# Helical recognition of GTP cyclohydrolase 1 by a minibinder

The target is GTP cyclohydrolase 1 from an unclassified member of Candidatus Eisenbacteria. Its site spans strands and neighboring helices, where hydrophobic side chains lie among charged ones.

Target sequence: MPSSAPFPRGRLWGRPRRRPASEVHVSSQPRGRDRGAVERAVAELIRGLGLDPSRDPELAQTPSRVADLYLEVFSGLEPDSEPDLVTFPHSGSDDLVAVRDLPFHSLCVHHFIPFFGRAHLVYVPGERIIGVSGVARLVDHYARRPQLQERMTAQIADHVEKLLRPRGVAVLLEARHLCMEMRGVRRFGRVETRVVRGALRDTPWTELWSGGRRKAGR

The binder has 64 residues and meets this site with two helices and their connecting loop.

Starting binder: RSDEEEFKELYKELEENYEESEEFYKENGFDKKSIFEPEMFFDLAYAIIAAEYKRRFGKKFKFF

All structures are computed, and the effect of each change is inferred from how a prediction rates the interface, with nothing measured. Each step makes substitutions in the baseline, the best binder so far, and they are carried forward only if the variant scores above it.

## 1. p.Tyr25Arg and p.Pro38Leu

With p.Tyr25Arg and p.Pro38Leu, the binder scores above the starting design. In the first helix, Arg25 replaces a hydrogen bond to target Asp140 with a salt bridge, despite the like charge of target Arg144 nearby. In the second, Leu38 rests against target His105, whereas proline had no steady partner. Either change could account for the gain, and both enter the baseline.

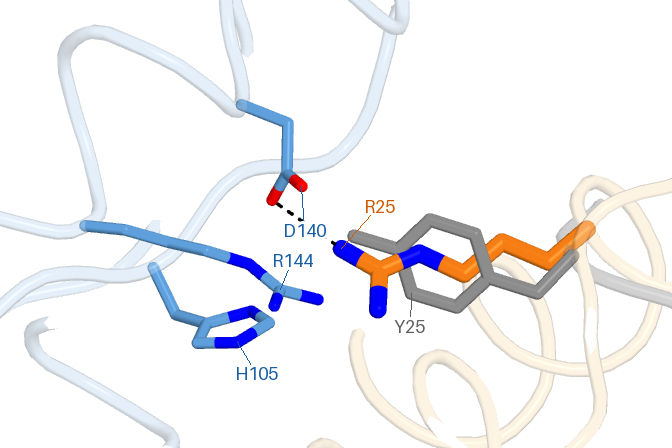
The p.Tyr25Arg substitution, with the old side chain gray, the new one orange, and target His105, Asp140 and Arg144 blue. The close-ups each come from a single predicted structure, whose polar contacts are dashed; only those that persist from model to model count as bonds in the text.

## 2. p.Asn28Ser and p.Lys33Tyr

The pair p.Asn28Ser and p.Lys33Tyr scores far below the baseline. Asn28, late in the first helix, touches target Ser133 and makes a backbone hydrogen bond with Arg137, while binder Lys33 lies against target Glu72. The variant cannot be placed reliably, so shorter reach and lost positive charge are only possible explanations.

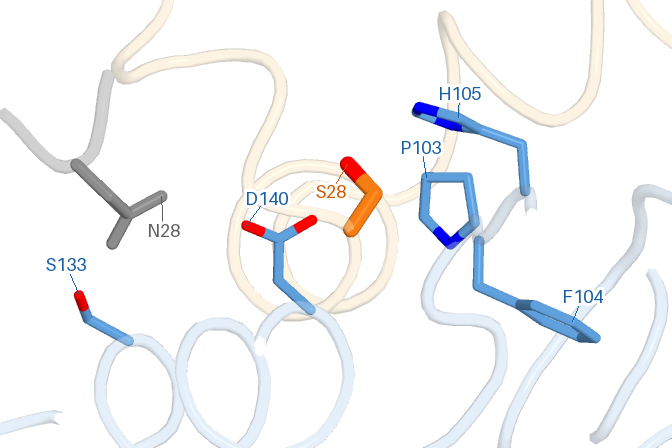
The p.Asn28Ser substitution, overlaid on the baseline pose near target Ser133 and Asp140.

## 3. p.Leu14Arg and p.Phe41Tyr

Combining p.Leu14Arg with p.Phe41Tyr puts the design far below the baseline. Leu14 normally meets target Phe116, and Phe41 covers target His105, Ser106, Leu107 and Pro114. No dependable pose emerges. Both substitutions bring polar groups to a largely hydrophobic surface, where shedding their water would probably be costly.

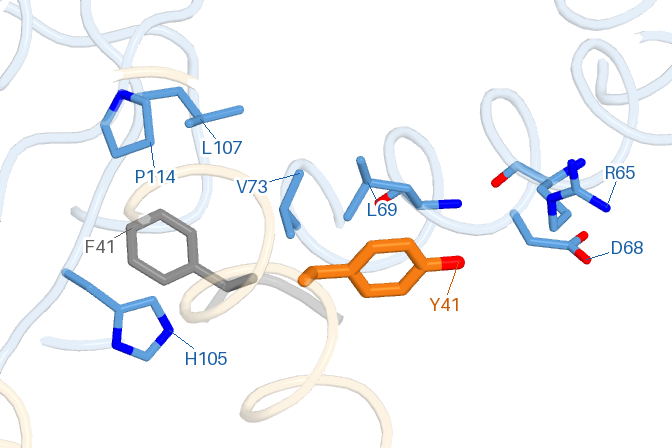
The p.Phe41Tyr substitution, overlaid on the baseline pose among target Leu69, His105, Leu107 and Pro114.

## 4. p.Phe41Tyr and p.Ala45Gly

A variant carrying p.Phe41Tyr and p.Ala45Gly also scores far below the baseline, and its placement is uncertain. The original residues, a helical turn apart, both touch target Pro114. A second setback casts suspicion on the tyrosine hydroxyl, but glycine removes a contacting methyl group and tends to loosen helices, so either may be responsible.

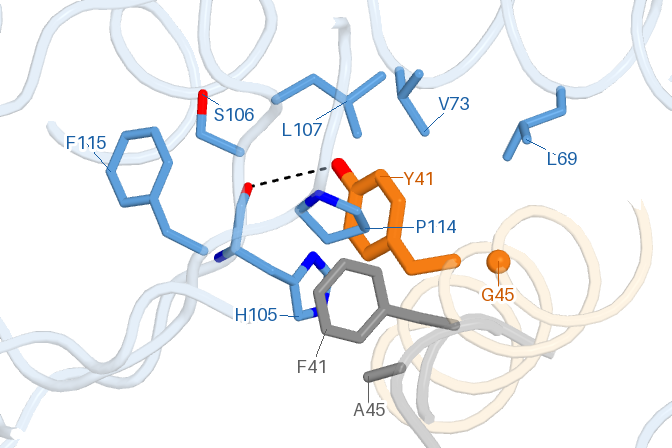
The p.Phe41Tyr and p.Ala45Gly substitutions beside target His105, Leu107 and Pro114.

## 5. p.Leu10Asp and p.Leu14Ala

Together, p.Leu10Asp and p.Leu14Ala score far below the baseline. In the first helix, Leu10 lies among target Phe116, Arg176, Leu178 and Glu181, with binder Leu14 sharing Phe116. Charging one position and shortening the other plausibly dismantles this hydrophobic patch, although there is no trustworthy pose to confirm it.

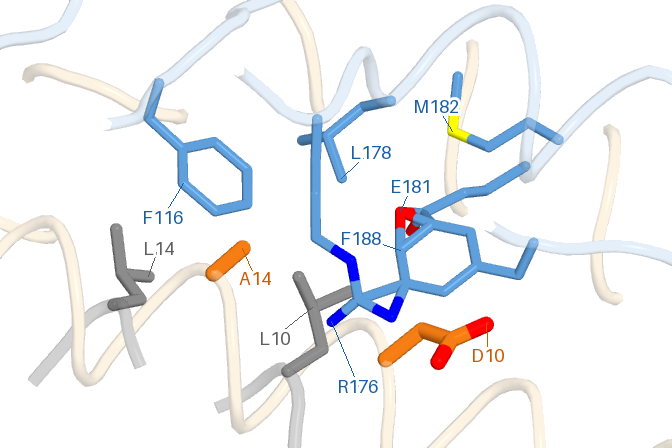
The p.Leu10Asp and p.Leu14Ala substitutions with target Phe116, Arg176, Leu178 and Glu181.

## 6. p.Phe24Trp and p.Arg56Tyr

Introducing p.Phe24Trp and p.Arg56Tyr leaves the design about level with the baseline. Phe24 reaches target Leu102, Val132 and Ala136, of which tryptophan keeps only Ala136. Tyr56 stays against target Arg186, removing a like-charge pairing but giving up a hydrogen bond to the backbone of target Glu181. The pose shifts and contacts elsewhere disappear; relief of repulsion may offset these losses.

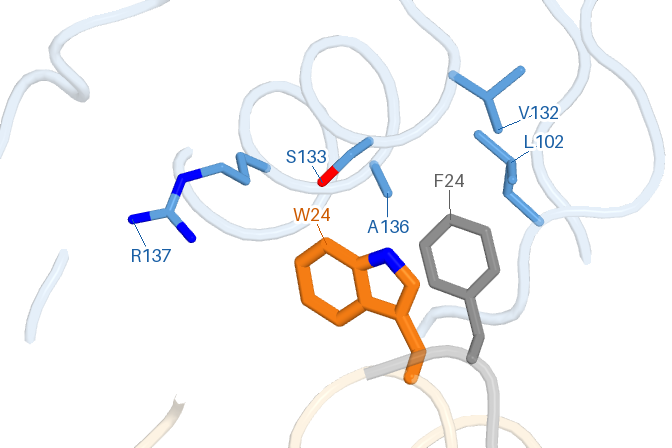
The p.Phe24Trp substitution beside target Leu102, Val132 and Ala136.

## 7. p.Phe7Ile and p.Ile48Met

The variant with p.Phe7Ile and p.Ile48Met scores roughly on a par with the baseline. Both positions lose target Met182, but Ile7 retains target Phe188, and Met48 keeps target Pro114 and Leu178 while adding Ile113. These positions appear to tolerate some exchange of hydrophobic shapes. Neither substitution is retained.

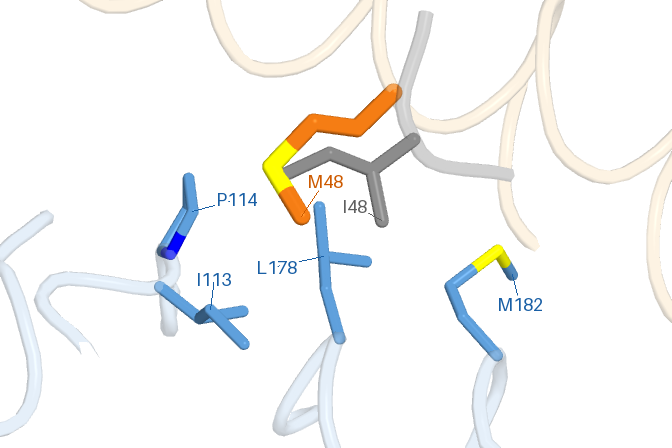
The p.Ile48Met substitution with target Ile113, Pro114, Leu178 and Met182.

## 8. p.Asn17Leu and p.Glu37Ala

With p.Asn17Leu and p.Glu37Ala, the design falls far below the baseline. Asn17 touches target Phe116 and hydrogen-bonds to the Gly117 backbone. Glu37, in the second helix, sits against target Glu72 and Val73, hydrogen-bonds to His105 and forms a salt bridge with Arg144. Neither new side chain can supply those polar interactions, which may explain why the prediction finds no convincing placement.

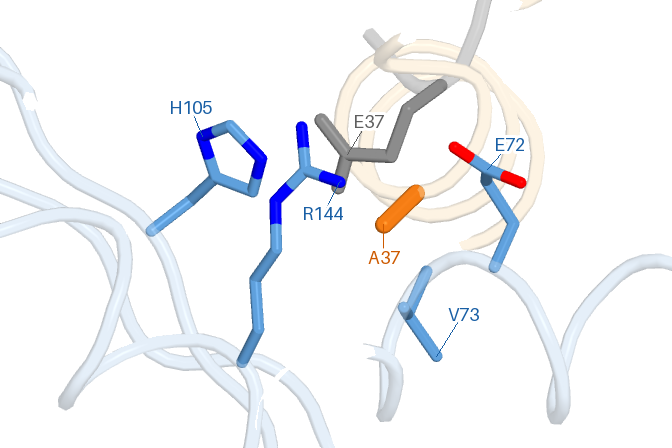
The p.Glu37Ala substitution, overlaid on the baseline pose with target Glu72, Val73, His105 and Arg144.

## 9. p.Phe42Leu and p.Glu52Asp

The substitutions p.Phe42Leu and p.Glu52Asp score far below the baseline, leaving the pose unresolved. In the second helix, Phe42 contacts target His105 and Glu52 contacts target Met182. Each replacement is smaller but chemically related. Lost reach may matter, though these modest contacts do not explain so large a drop.

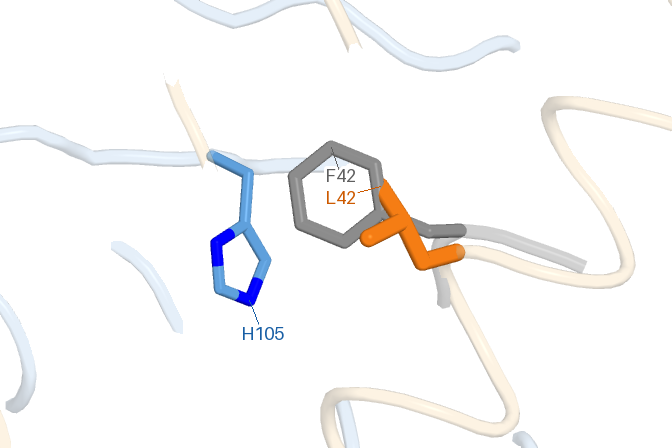
The p.Phe42Leu substitution, overlaid on the baseline pose beside target His105.

## 10. p.Glu13Tyr and p.Phe42Ile

Pairing p.Glu13Tyr with p.Phe42Ile gives a design that scores below the baseline. Tyr13 keeps target Phe116 and Arg176 and adds Gly117 and Arg190, but forfeits the salt bridge to Arg176. Target His105 loses contact with both binder position 42 and Glu37, and binder Leu10 leaves target Phe116. Broader coverage by tyrosine apparently fails to compensate.

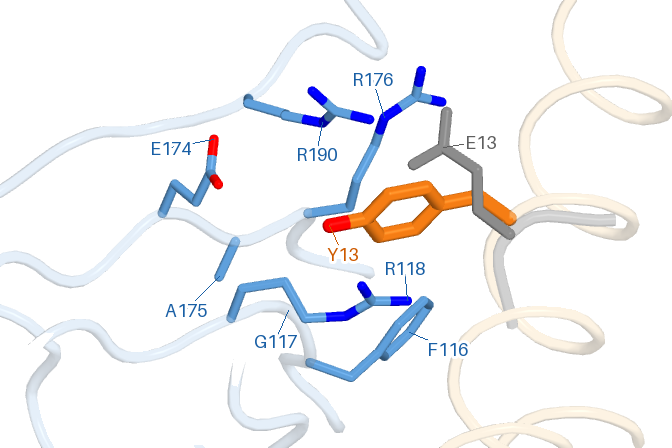
The p.Glu13Tyr substitution among target Phe116, Gly117, Arg176 and Arg190.

## 11. p.Glu6Tyr and p.Leu10Asp

The binder bearing p.Glu6Tyr and p.Leu10Asp scores below the baseline. Position 6 touches target Phe188 before and after. Asp10 gains a salt bridge with target Arg176, but loses Phe116 and Leu178 and lies near the like charge of Glu181. The pose shifts, and binder Glu37 loses its hydrogen bond to target His105. The new ion pair seems a poor trade for hydrophobic contact.

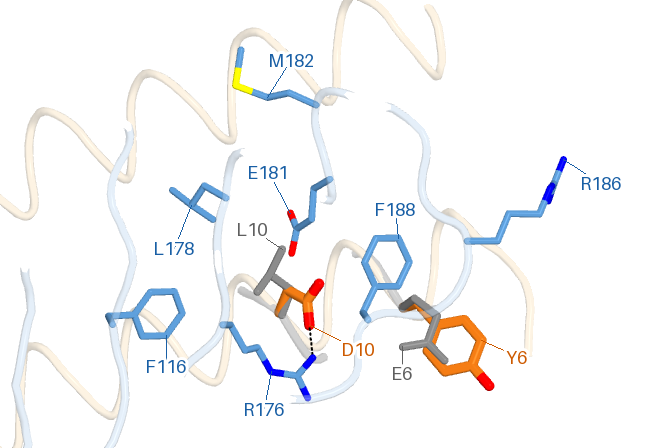
The p.Leu10Asp and p.Glu6Tyr substitutions with target Arg176, Leu178, Glu181 and Phe188.

## 12. p.Leu10Glu and p.Glu52Tyr

With p.Leu10Glu and p.Glu52Tyr, the binder scores far below the baseline. Glu10 likewise loses target Phe116 and Leu178 and sits near Glu181, this time without a salt bridge. Tyr52 keeps target Met182 and adds Glu181. As the binder shifts, its Phe7 leaves target Met182 and Phe188. Every variant with an acid at position 10 has fallen short, suggesting a preference for a nonpolar residue, although none isolates the effect.

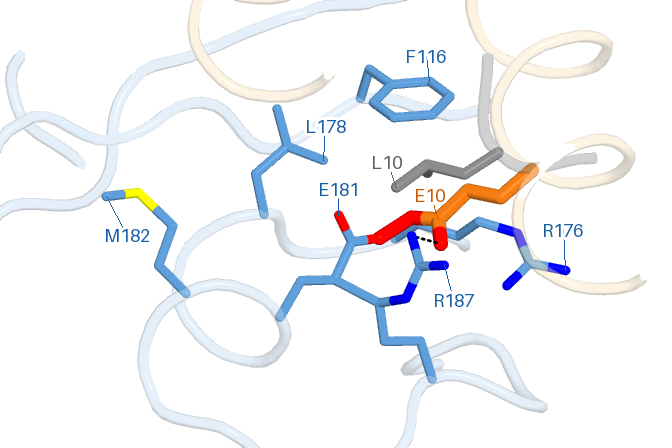
The p.Leu10Glu substitution near target Phe116, Arg176, Leu178 and Glu181.

## 13. p.Gly29Tyr and p.Glu37Lys

The combination of p.Gly29Tyr and p.Glu37Lys scores below the baseline. In the loop, Gly29 only grazes target Arg137, whereas tyrosine lies against it and hydrogen-bonds to Asp140. Lys37 retains only target Glu72, losing the bonds to His105 and Arg144. The pose moves, and binder Asn28 and Phe30 lose their hold on target Arg137. Charge reversal near Arg144 is a plausible cause, though replacing a loop glycine may contribute.

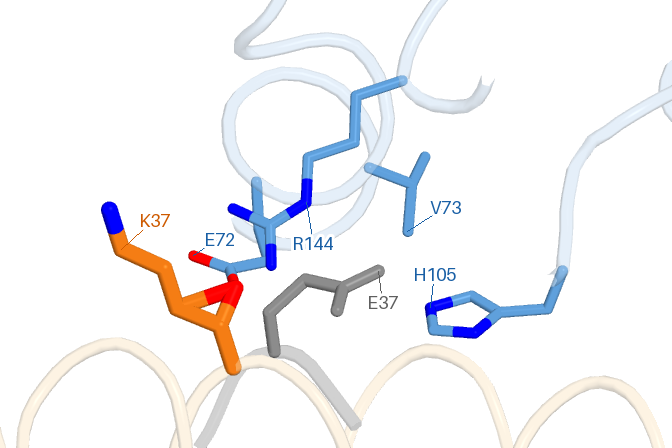
The p.Glu37Lys substitution with target Glu72, Val73, His105 and Arg144.

## 14. p.Asn17Phe and p.Lys33Arg

Introducing p.Asn17Phe and p.Lys33Arg lifts the design above the baseline. Phe17 gives up asparagine's hydrogen bond but spreads across target Pro103, Phe104, His105, Phe116 and Gly117. Where Lys33 simply touched target Glu72, arginine forms salt bridges with Glu72 and Glu78.

Binder Phe24, Gly29 and Phe30 also gain contacts, while Leu10 and Glu13 lose target Phe116. Aromatic coverage and better charge pairing may both help, and the two substitutions join the baseline.

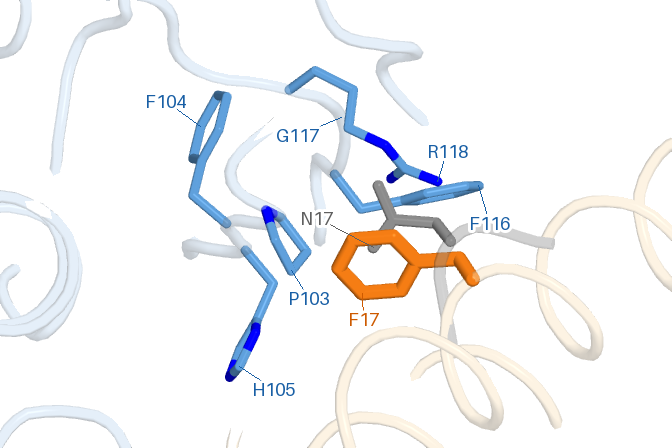
The p.Asn17Phe substitution among target Pro103, Phe104, His105, Phe116 and Gly117.

## 15. p.Glu6Gln and p.Glu52Phe

Adding p.Glu6Gln and p.Glu52Phe leaves the design about even with the new baseline. Glu6 only skims target Arg186, while glutamine hydrogen-bonds to target Arg187 and touches Phe188. Phe52 meets target Met182, as glutamate did. The added contacts bring no clear advantage, and neither substitution is kept.

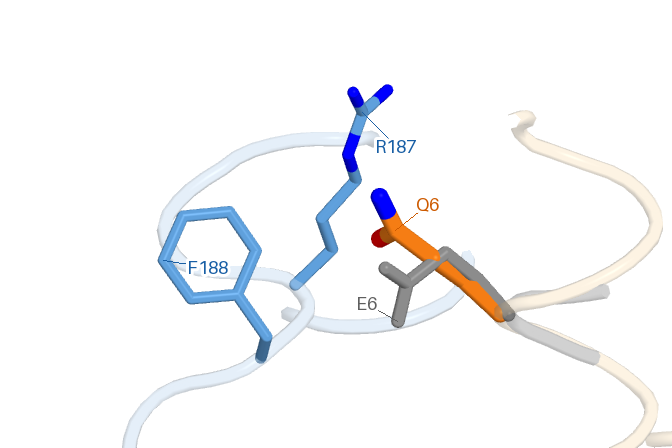
The p.Glu6Gln substitution near target Arg187 and Phe188, with the baseline binder overlaid on the variant's pose.

## 16. p.Arg33Lys and p.Glu37Ile

The pair p.Arg33Lys and p.Glu37Ile scores far below the baseline, with no reliable placement. Arg33 had paired with target Glu72 and Glu78, and Glu37 with target His105 and Arg144. Because earlier baselines accommodated Lys33, the likelier cause is isoleucine, whose side chain can form neither the hydrogen bond nor the salt bridge.

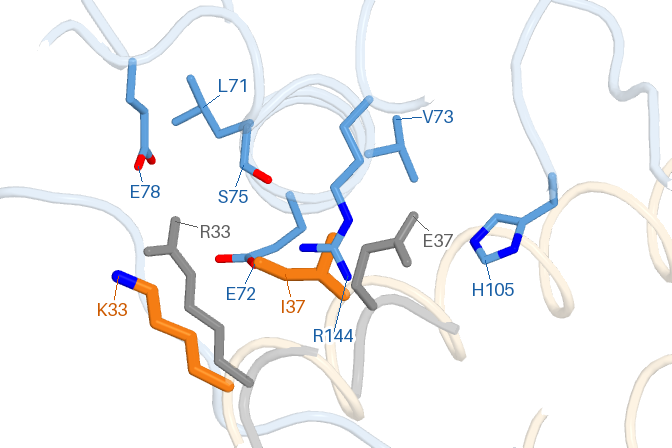
The p.Glu37Ile and p.Arg33Lys substitutions, overlaid on the baseline pose with target Glu72, Glu78, His105 and Arg144.

## The resulting design and the target's preferences

The best design comes from step 14 and scores far above the start, with a confidently predicted interface. It carries p.Asn17Phe, p.Tyr25Arg, p.Lys33Arg and p.Pro38Leu.

Final binder: RSDEEEFKELYKELEEFYEESEEFRKENGFDKRSIFELEMFFDLAYAIIAAEYKRRFGKKFKFF

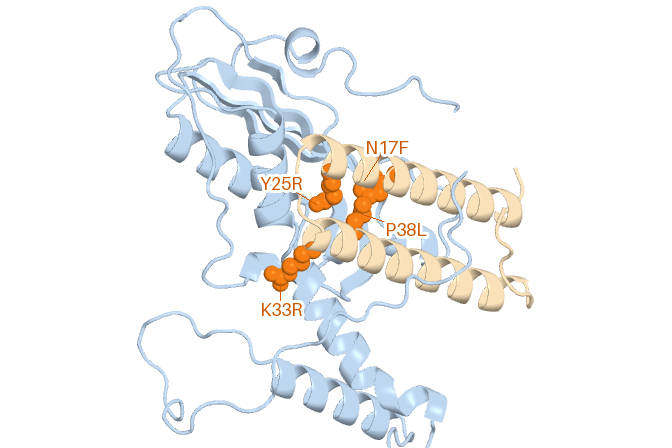
The whole final complex, with the target pale blue, the binder pale orange and side chains that differ from the start as orange spheres.

The predictions favor a hydrophobic face over the target's strands and adjoining helices. Binder Phe17 and Phe41 supply aromatic coverage around target His105 and Phe116, supported by binder Leu14 and Leu38. Binder Leu44, Ala45 and Ile48 cover target Pro114, while Leu10 meets target Leu178 and Phe24 reaches target Leu102 and Ala136.

Around that face, they favor complementary charges. The best-supported is binder Glu37, facing target His105 and Arg144. Binder Glu13 pairs with target Arg176, Arg25 with target Asp140, and Arg33 with target Glu72 and Glu78. Binder positions 6, 7 and 48 appear more permissive.

Since the substitutions came in pairs, individual preferences remain inferences. Within that limit, the predictions disfavor acids at binder position 10, charged or very small residues at 14, tyrosine at 41, aliphatic replacements for Phe42, and loss of the carboxylate at 37.